A tyrosine on one of the target's helices lies amid the surface we are looking at, where both chains of an antibody Fv reach it. Our target is an HPt domain-containing protein from Pseudomonadota, possibly just one domain of it.

Here is the target: MGDEKHLSIIRTSYLRDLQIQFQKEVTELIDIYLHDAKRKIANLHKALLDANYANYIGAVRELRLRSVDVGAIQFSYRCLQLEIAVQEMRLEFIKELTSLLESEFVAVQLALEHLKASKSQKGSYLIKEYS

And here is the starting Fv: VH: EVQLVESGGGLVQPDGSLRLSCAVSGYTFRDSDVINWIRQTPGKGLEWVASVYGSGLKPYNPSVKGRITISRDGSKNTFYLQMNSLRAEDTAVYYCAKEEPGLMPPALGVWGQGTLVTVSS VL: DIQLTQSPSSLSASVGDRVTITCRASKSLNYFGINLLNWYQQKPGRAPKLLIYAASNLQSGVPSRFSGSGSGTDFTLTISSLQPEDFATYYCQQDVLFTSTFGQGTKVEIK

Here is the predicted structure of the unmutated complex.
């Protein structure tokens, strides 16, 4: 990632707040999120294959909330659109939104892995990037 | 600074074709980014026409589906609106617009100056 | 499809007046506590300019005399003290699930 001037995919101030709240290292919080998010995305696919829309909306809601926690705000908005599509029974949009969400998650993962690498350099870079 | 500049408008006969361009500068597109085409007809106000996402997703207004195609020039930041089988009701000023970077929920904060399409009978 | 109806279609006002414009949606735009409705200003010969997003959030660089309120189906744009540069046409917009619609516009004219 290296495109910090575009208010990148991760609003890093959210990670700082989360670190303070849970008193954990930022790299540990990122690992927890990524592990959980990958599992939740797999749960979305399973729920869609099973036509289990109650489980689908529950999984996407949890994904939205956890993504806000780590500052993946644009990604969380995509989750919101998925919740709306299920709630409104606009099933024709779910396929398109899921494809977009998967593409956006790749970018979220790359951004968070970049932040992990920056933290391993004494953490001073991440602290100075807090807005 | 993100800037949008439309071009390619002009006078065209009914049932004709026209290709509009939207040049984007000051920004590198990602899969989640979107360019919107919005037109404004005399007396009817603003109407969304089509969008193209960096991912390649291309939603269209049902009123224009089948006659209008949106595309992107490879890795360049130029976007196109191909209009075919043009009708009098397609006469409008056509804008390209982009979501304001960093704004959530997203909203259209960046607009071009518009290009006029006139379909004369 | 969601229809947006603005009221009034036009109004005449003097500098310093309080101006209120309404936008009514044919179905609720409140999605999990977030109201997905935006407001734009357009002057003749110019592109629209974003004023308010998500019903009540003021866009950067927009004067504080502009405010947005409302929830669900009923939304209001308010100009607390009209200035000469505020004579324009105002549009509300919704943008949910890859579809976008605009209200028909409200023209604010000098009295």

Numbering runs sequentially along each chain, and antibody residues carry VH or VL. That tyrosine is target Y77, initially touched by VH P105, VH P106 and VL L36. Every structure and outcome here is computed, with no measured affinity behind it. Each design mutates the best one so far, which we call the template.

## Design 1: VH L57I

We begin in CDR-H2 with VH L57I, which is predicted to be beneficial. The leucine rests against target E96; isoleucine keeps that contact and also reaches target L100. Branching closer to the backbone may fit this nonpolar neighbour better. This becomes our template.

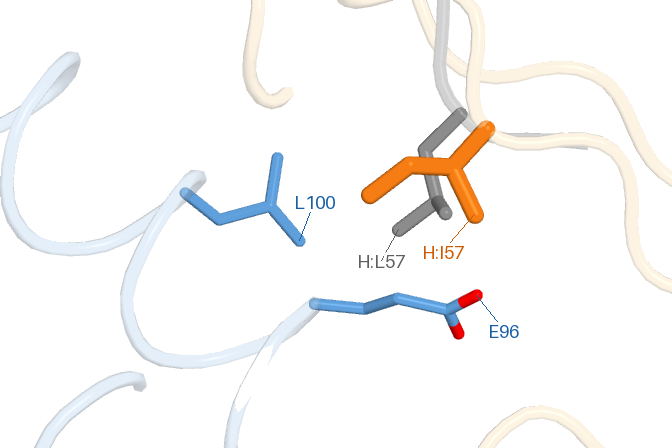
VH L57I beside target E96 and L100, with the old side chain gray, the new one orange and the target residues blue. Only one of the repeated predictions is pictured each time, with dashes for its possible hydrogen bonds; the text counts only contacts that most of the models share.

## Design 2: VH R30Y/VL F98V

Together, VH R30Y/VL F98V are predicted to be deleterious. In CDR-H1, the arginine only grazes target I9 and Q74, while tyrosine leans on K5. In CDR-L3, the phenylalanine covers target F93, E96, L97 and L100, whereas valine finds no lasting partner. Losing that broad ring is a plausible cause, but we cannot separate the mutations.

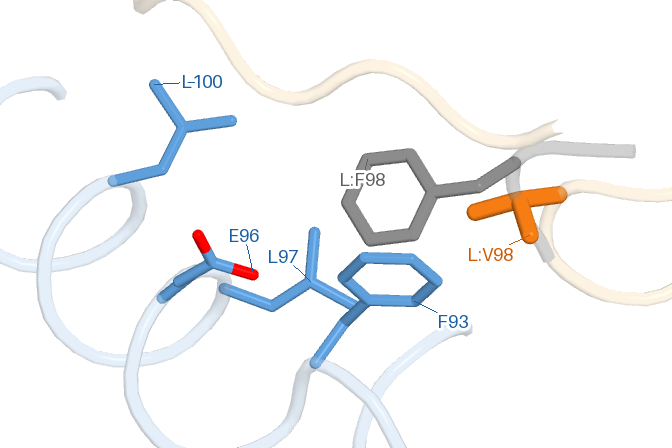
VL F98V with target F93, E96, L97 and L100.

## Design 3: VL S28N/L97I

The prediction for VL S28N/L97I is also deleterious. VL position 28, in CDR-L1, makes no stable contact either way. In CDR-L3, isoleucine retains the leucine's contacts with target I84, A85, R90 and F93 but loses Q81, and neighbouring VL F98 lets go of target E96 and L100. Shape may matter here, although neither mutation is tested alone.

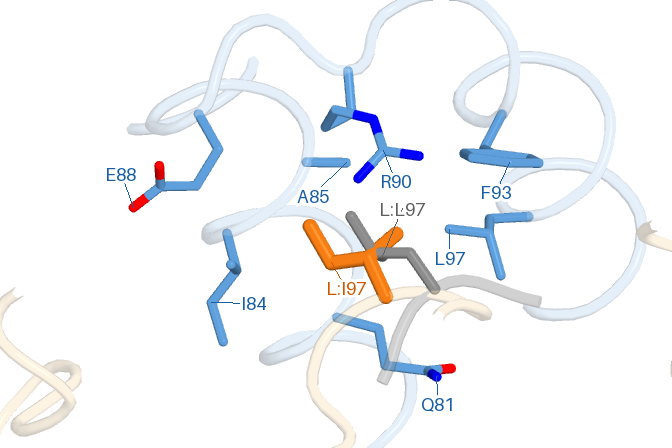
VL L97I among target Q81, I84, A85, E88, R90, F93 and L97.

## Design 4: VH D31W

Back in CDR-H1, VH D31W is predicted to be deleterious. Aspartate hydrogen-bonds to target S103; tryptophan lies against S103 and E104 without that bond. Extra bulk apparently does not repay the lost polar interaction.

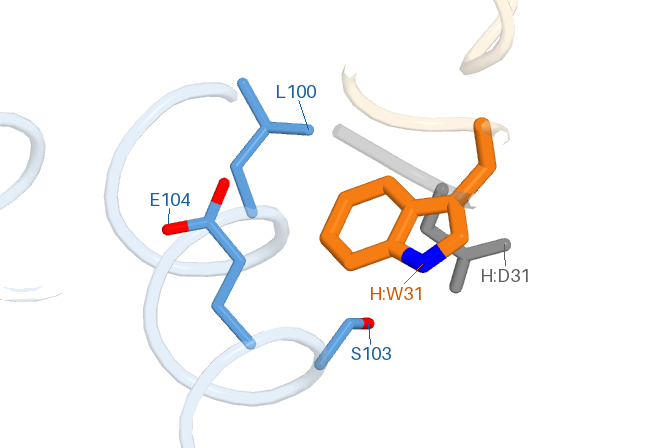
VH D31W near target L100, S103 and E104.

## Design 5: VL F98I

On its own, VL F98I is predicted to be strongly deleterious. The antibody docks differently, with isoleucine against target Y14 and V68, away from the phenylalanine's patch around target F93 and L97. Hydrophobic character alone seems insufficient: the flat ring may help hold the original arrangement.

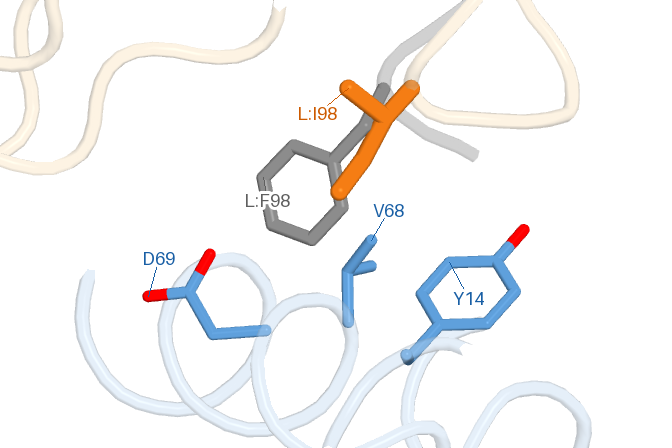
VL F98I with target Y14, V68 and D69, the old binder overlaid on the new pose.

## Design 6: VL I34T/L97E

Next comes VL I34T/L97E, predicted to be strongly deleterious. The Fv again changes position. The CDR-L1 isoleucine touches target L80, but threonine hydrogen-bonds to K38. Glutamate abandons the leucine's patch around target I84 and F93 for K46 and a backbone hydrogen bond to N43. Both mutations make nonpolar contact residues polar, so either could disfavor the original fit.

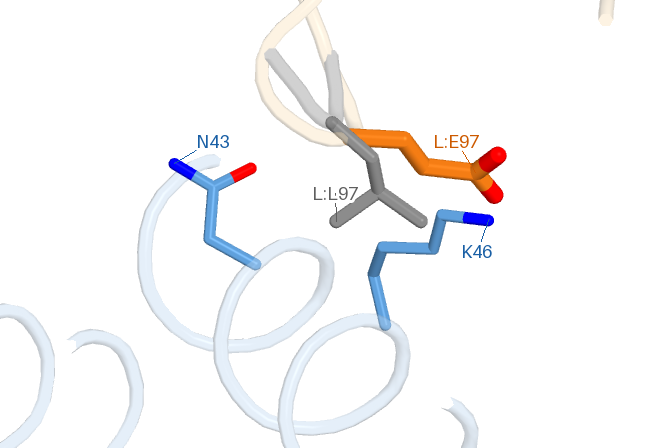
VL L97E with target N43 and K46, the old binder overlaid on the new pose.

## Design 7: VH S55G

Removing a CDR-H2 side chain with VH S55G is predicted to be deleterious. Serine merely brushes target L100, glycine has no persistent contact, and VH M104 loses target Q74. These contacts explain little; glycine may make the loop too flexible.

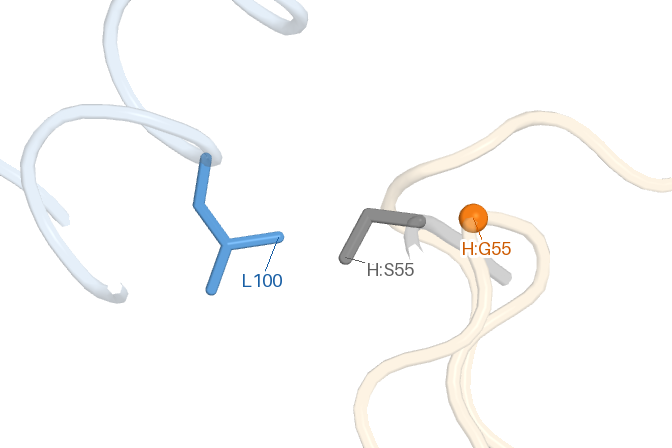
VH S55G beside target L100.

## Design 8: VH P106M

In CDR-H3, VH P106M is predicted to be deleterious. Proline sits against target Y77, while methionine settles on nothing, and VL F98 loses target E96 and L100. Proline's ring suits aromatic surfaces and restrains the backbone, and a flexible chain probably replaces neither role here.

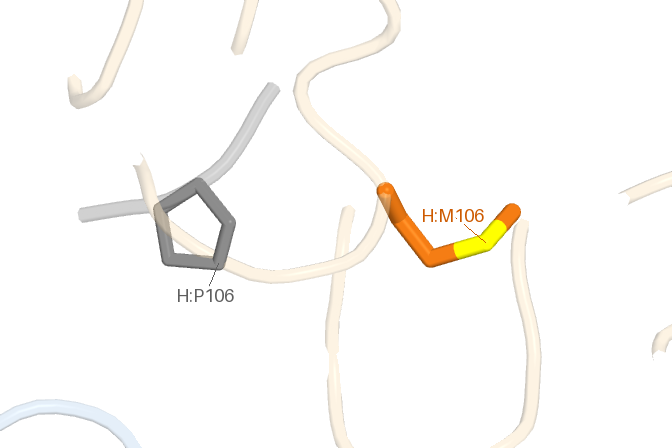
VH P106M, the old binder overlaid on the new pose, with no target residue near enough to draw.

## Design 9: VH Y53I

With VH Y53I, the predicted effect is deleterious. This CDR-H2 tyrosine presses on target L100, whereas isoleucine only skims R78 and L100. Some contacts appear elsewhere, but VH D31 loses its hydrogen bond to target S103, and VH I57 loses L100. The ring's reach may support this whole corner.

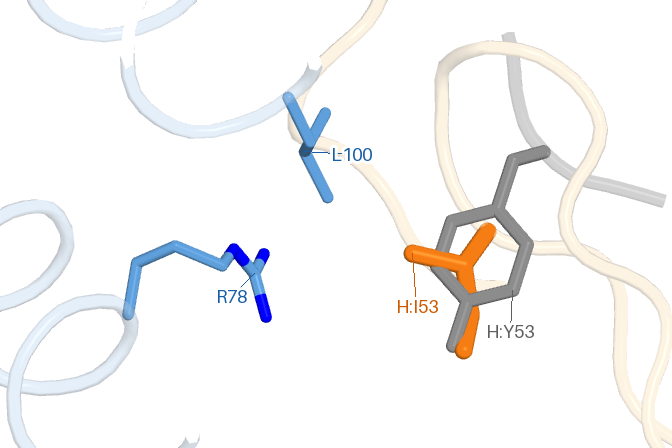
VH Y53I with target R78 and L100.

## Design 10: VH P105L

Returning to CDR-H3, we find that VH P105L is predicted to be strongly deleterious. The proline's contact with target Y77 disappears, leucine gains no steady replacement, and VH M104 loses Y77 too. This proline likely shapes the loop around the tyrosine.

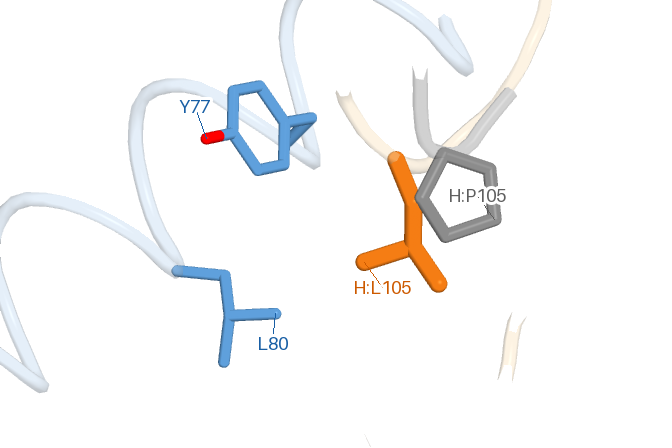
VH P105L with target Y77 and L80.

## Design 11: VH P106I

Next door, VH P106I is predicted to be deleterious. Isoleucine gives up target Y77 and scarcely reaches Q81. Despite gains elsewhere, VH M104 loses target I73 and Q74. With both methionine and isoleucine falling short, proline's geometry looks more important than hydrophobicity.

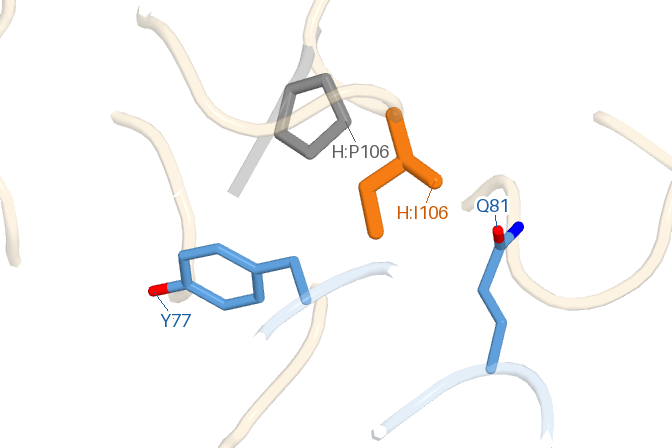
VH P106I with target Y77 and Q81.

## Design 12: VH D31T

VH D31T is predicted to be neutral, so the template keeps its aspartate. Threonine preserves the hydrogen bond to target S103. Set beside the tryptophan result, this suggests that a small hydrogen-bonding group matters more than negative charge.

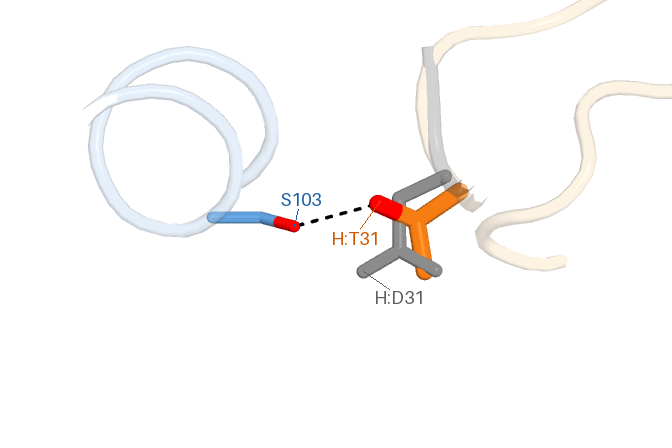
VH D31T beside target S103.

## Design 13: VH Y27F

Dropping a CDR-H1 hydroxyl through VH Y27F is likewise predicted to be neutral. Neither ring engages the target consistently, which may be why the hydroxyl makes little difference. The tyrosine stays.

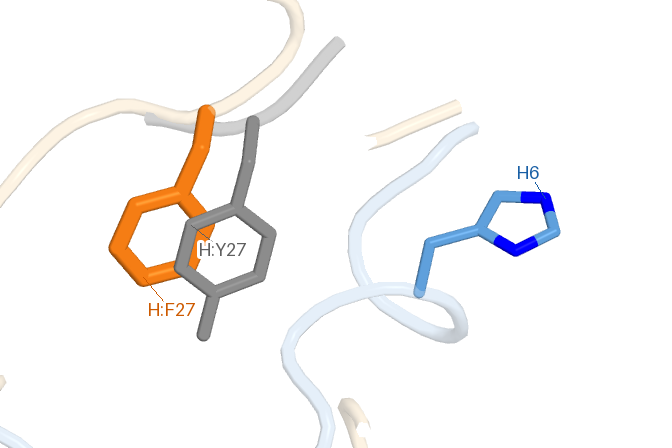
VH Y27F near target H6.

## Design 14: VH S32G/VL F98H

The combination VH S32G/VL F98H is predicted to be deleterious. The binding arrangement shifts: serine's hydrogen bond to target Q74 and contact with E104 give way to a glycine grazing L65. Histidine leaves the phenylalanine's patch for target Y14 and V68. The resemblance to VL F98I suggests that a smaller, more polar ring is a poor substitute, though glycine may contribute.

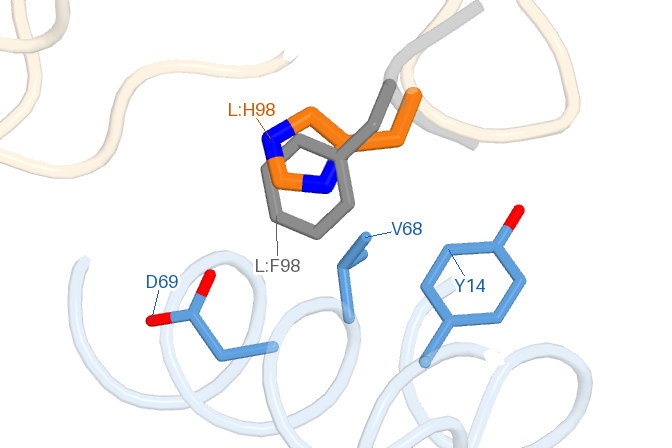
VL F98H with target Y14, V68 and D69, the old binder overlaid on the new pose.

## Design 15: VH G102L

Adding a CDR-H3 side chain with VH G102L is predicted to be beneficial. Glycine offers only a backbone hydrogen bond to target R11. Leucine keeps it and nestles against target S8, R11 and I73, apparently filling available space. Meanwhile VH S32 gains backbone hydrogen bonds to target Q74 and R78, although VH M104 releases I73 and Q74. This is our new template, carrying VH L57I/G102L.

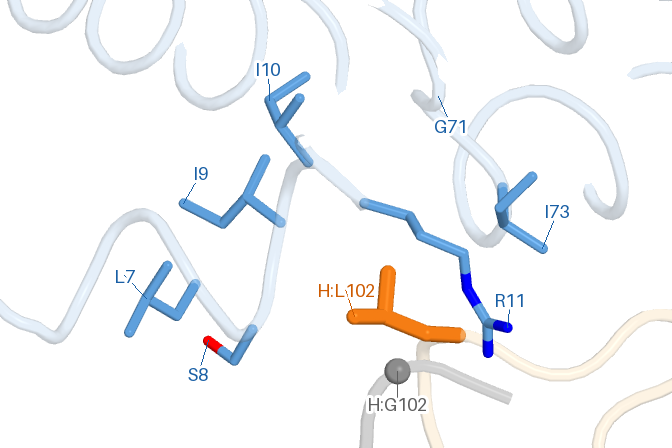
VH G102L among target L7, S8, I9, I10, R11, G71 and I73, the old binder overlaid on the new pose.

## Design 16: VH R30I/S32G

In CDR-H1, the pair VH R30I/S32G is predicted to be beneficial, and we carry both forward. In the template, the arginine now touches target I9, hydrogen-bonds to Q74 and forms a salt bridge with E104; isoleucine only brushes K5, I9, Q74 and A107. Glycine sheds serine's side-chain interactions but keeps the backbone hydrogen bonds to target Q74 and R78, and VH T28 gains one to target K5.

Since contacts are mostly lost, they do not readily explain the gain. Perhaps the loop sits more comfortably, or less positive charge suits target K5 and R78. Neither mutation can take the credit alone.

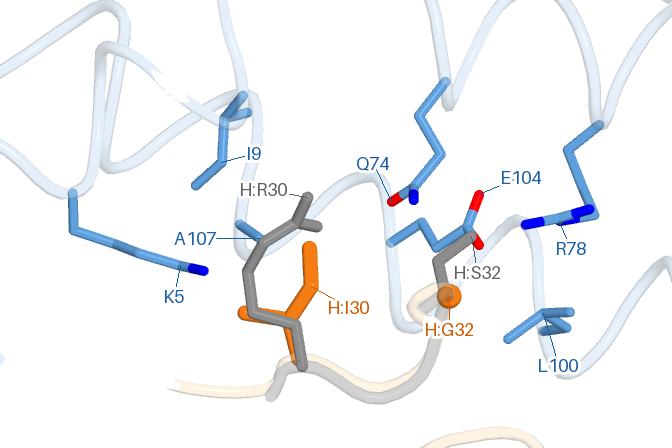
VH R30I/S32G with target K5, I9, Q74, R78, L100, E104 and A107.

## What this target asks of a binder

The best design overall is design 16, carrying VH R30I/S32G/L57I/G102L with VL unchanged. Against the start, this set is predicted to be strongly beneficial.

Here is its sequence: VH: EVQLVESGGGLVQPDGSLRLSCAVSGYTFIDGDVINWIRQTPGKGLEWVASVYGSGIKPYNPSVKGRITISRDGSKNTFYLQMNSLRAEDTAVYYCAKEEPLLMPPALGVWGQGTLVTVSS VL: DIQLTQSPSSLSASVGDRVTITCRASKSLNYFGINLLNWYQQKPGRAPKLLIYAASNLQSGVPSRFSGSGSGTDFTLTISSLQPEDFATYYCQQDVLFTSTFGQGTKVEIK

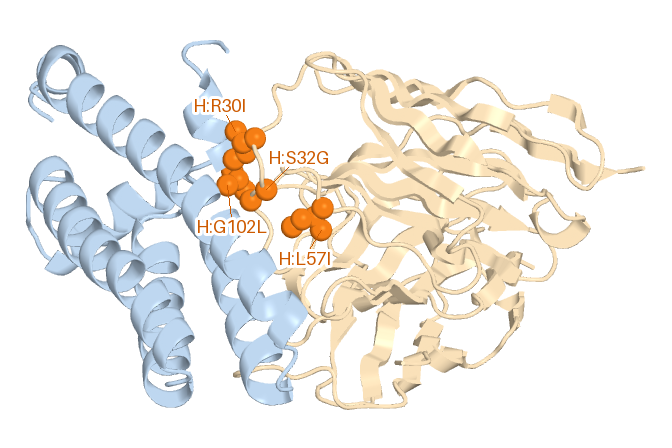
The final complex, with the target pale blue, the binder pale orange and the side chains that differ from the start as orange spheres.

So what do the predictions favor? At the centre, they favor prolines at VH 105 and 106 against target Y77. On one side, they favor phenylalanine at VL 98 over target F93 and L97, and probably leucine at VL 97 and isoleucine at VL 34, though those two change only in combinations. Near target L100 and E96, they favor tyrosine at VH 53, serine at VH 55 and isoleucine at VH 57.

On the other side, they favor leucine at VH 102, reaching target S8 through R11 and I73, and a small hydrogen-bonding residue at VH 31 for target S103. Isoleucine at VH 30 and glycine at VH 32 are favored as a pair.

They disfavor replacing those prolines, trading the aromatics at VH 53 and VL 98 for smaller aliphatic side chains, putting bulk in place of the VH 31 hydrogen bond, and making VL 34 and 97 polar together.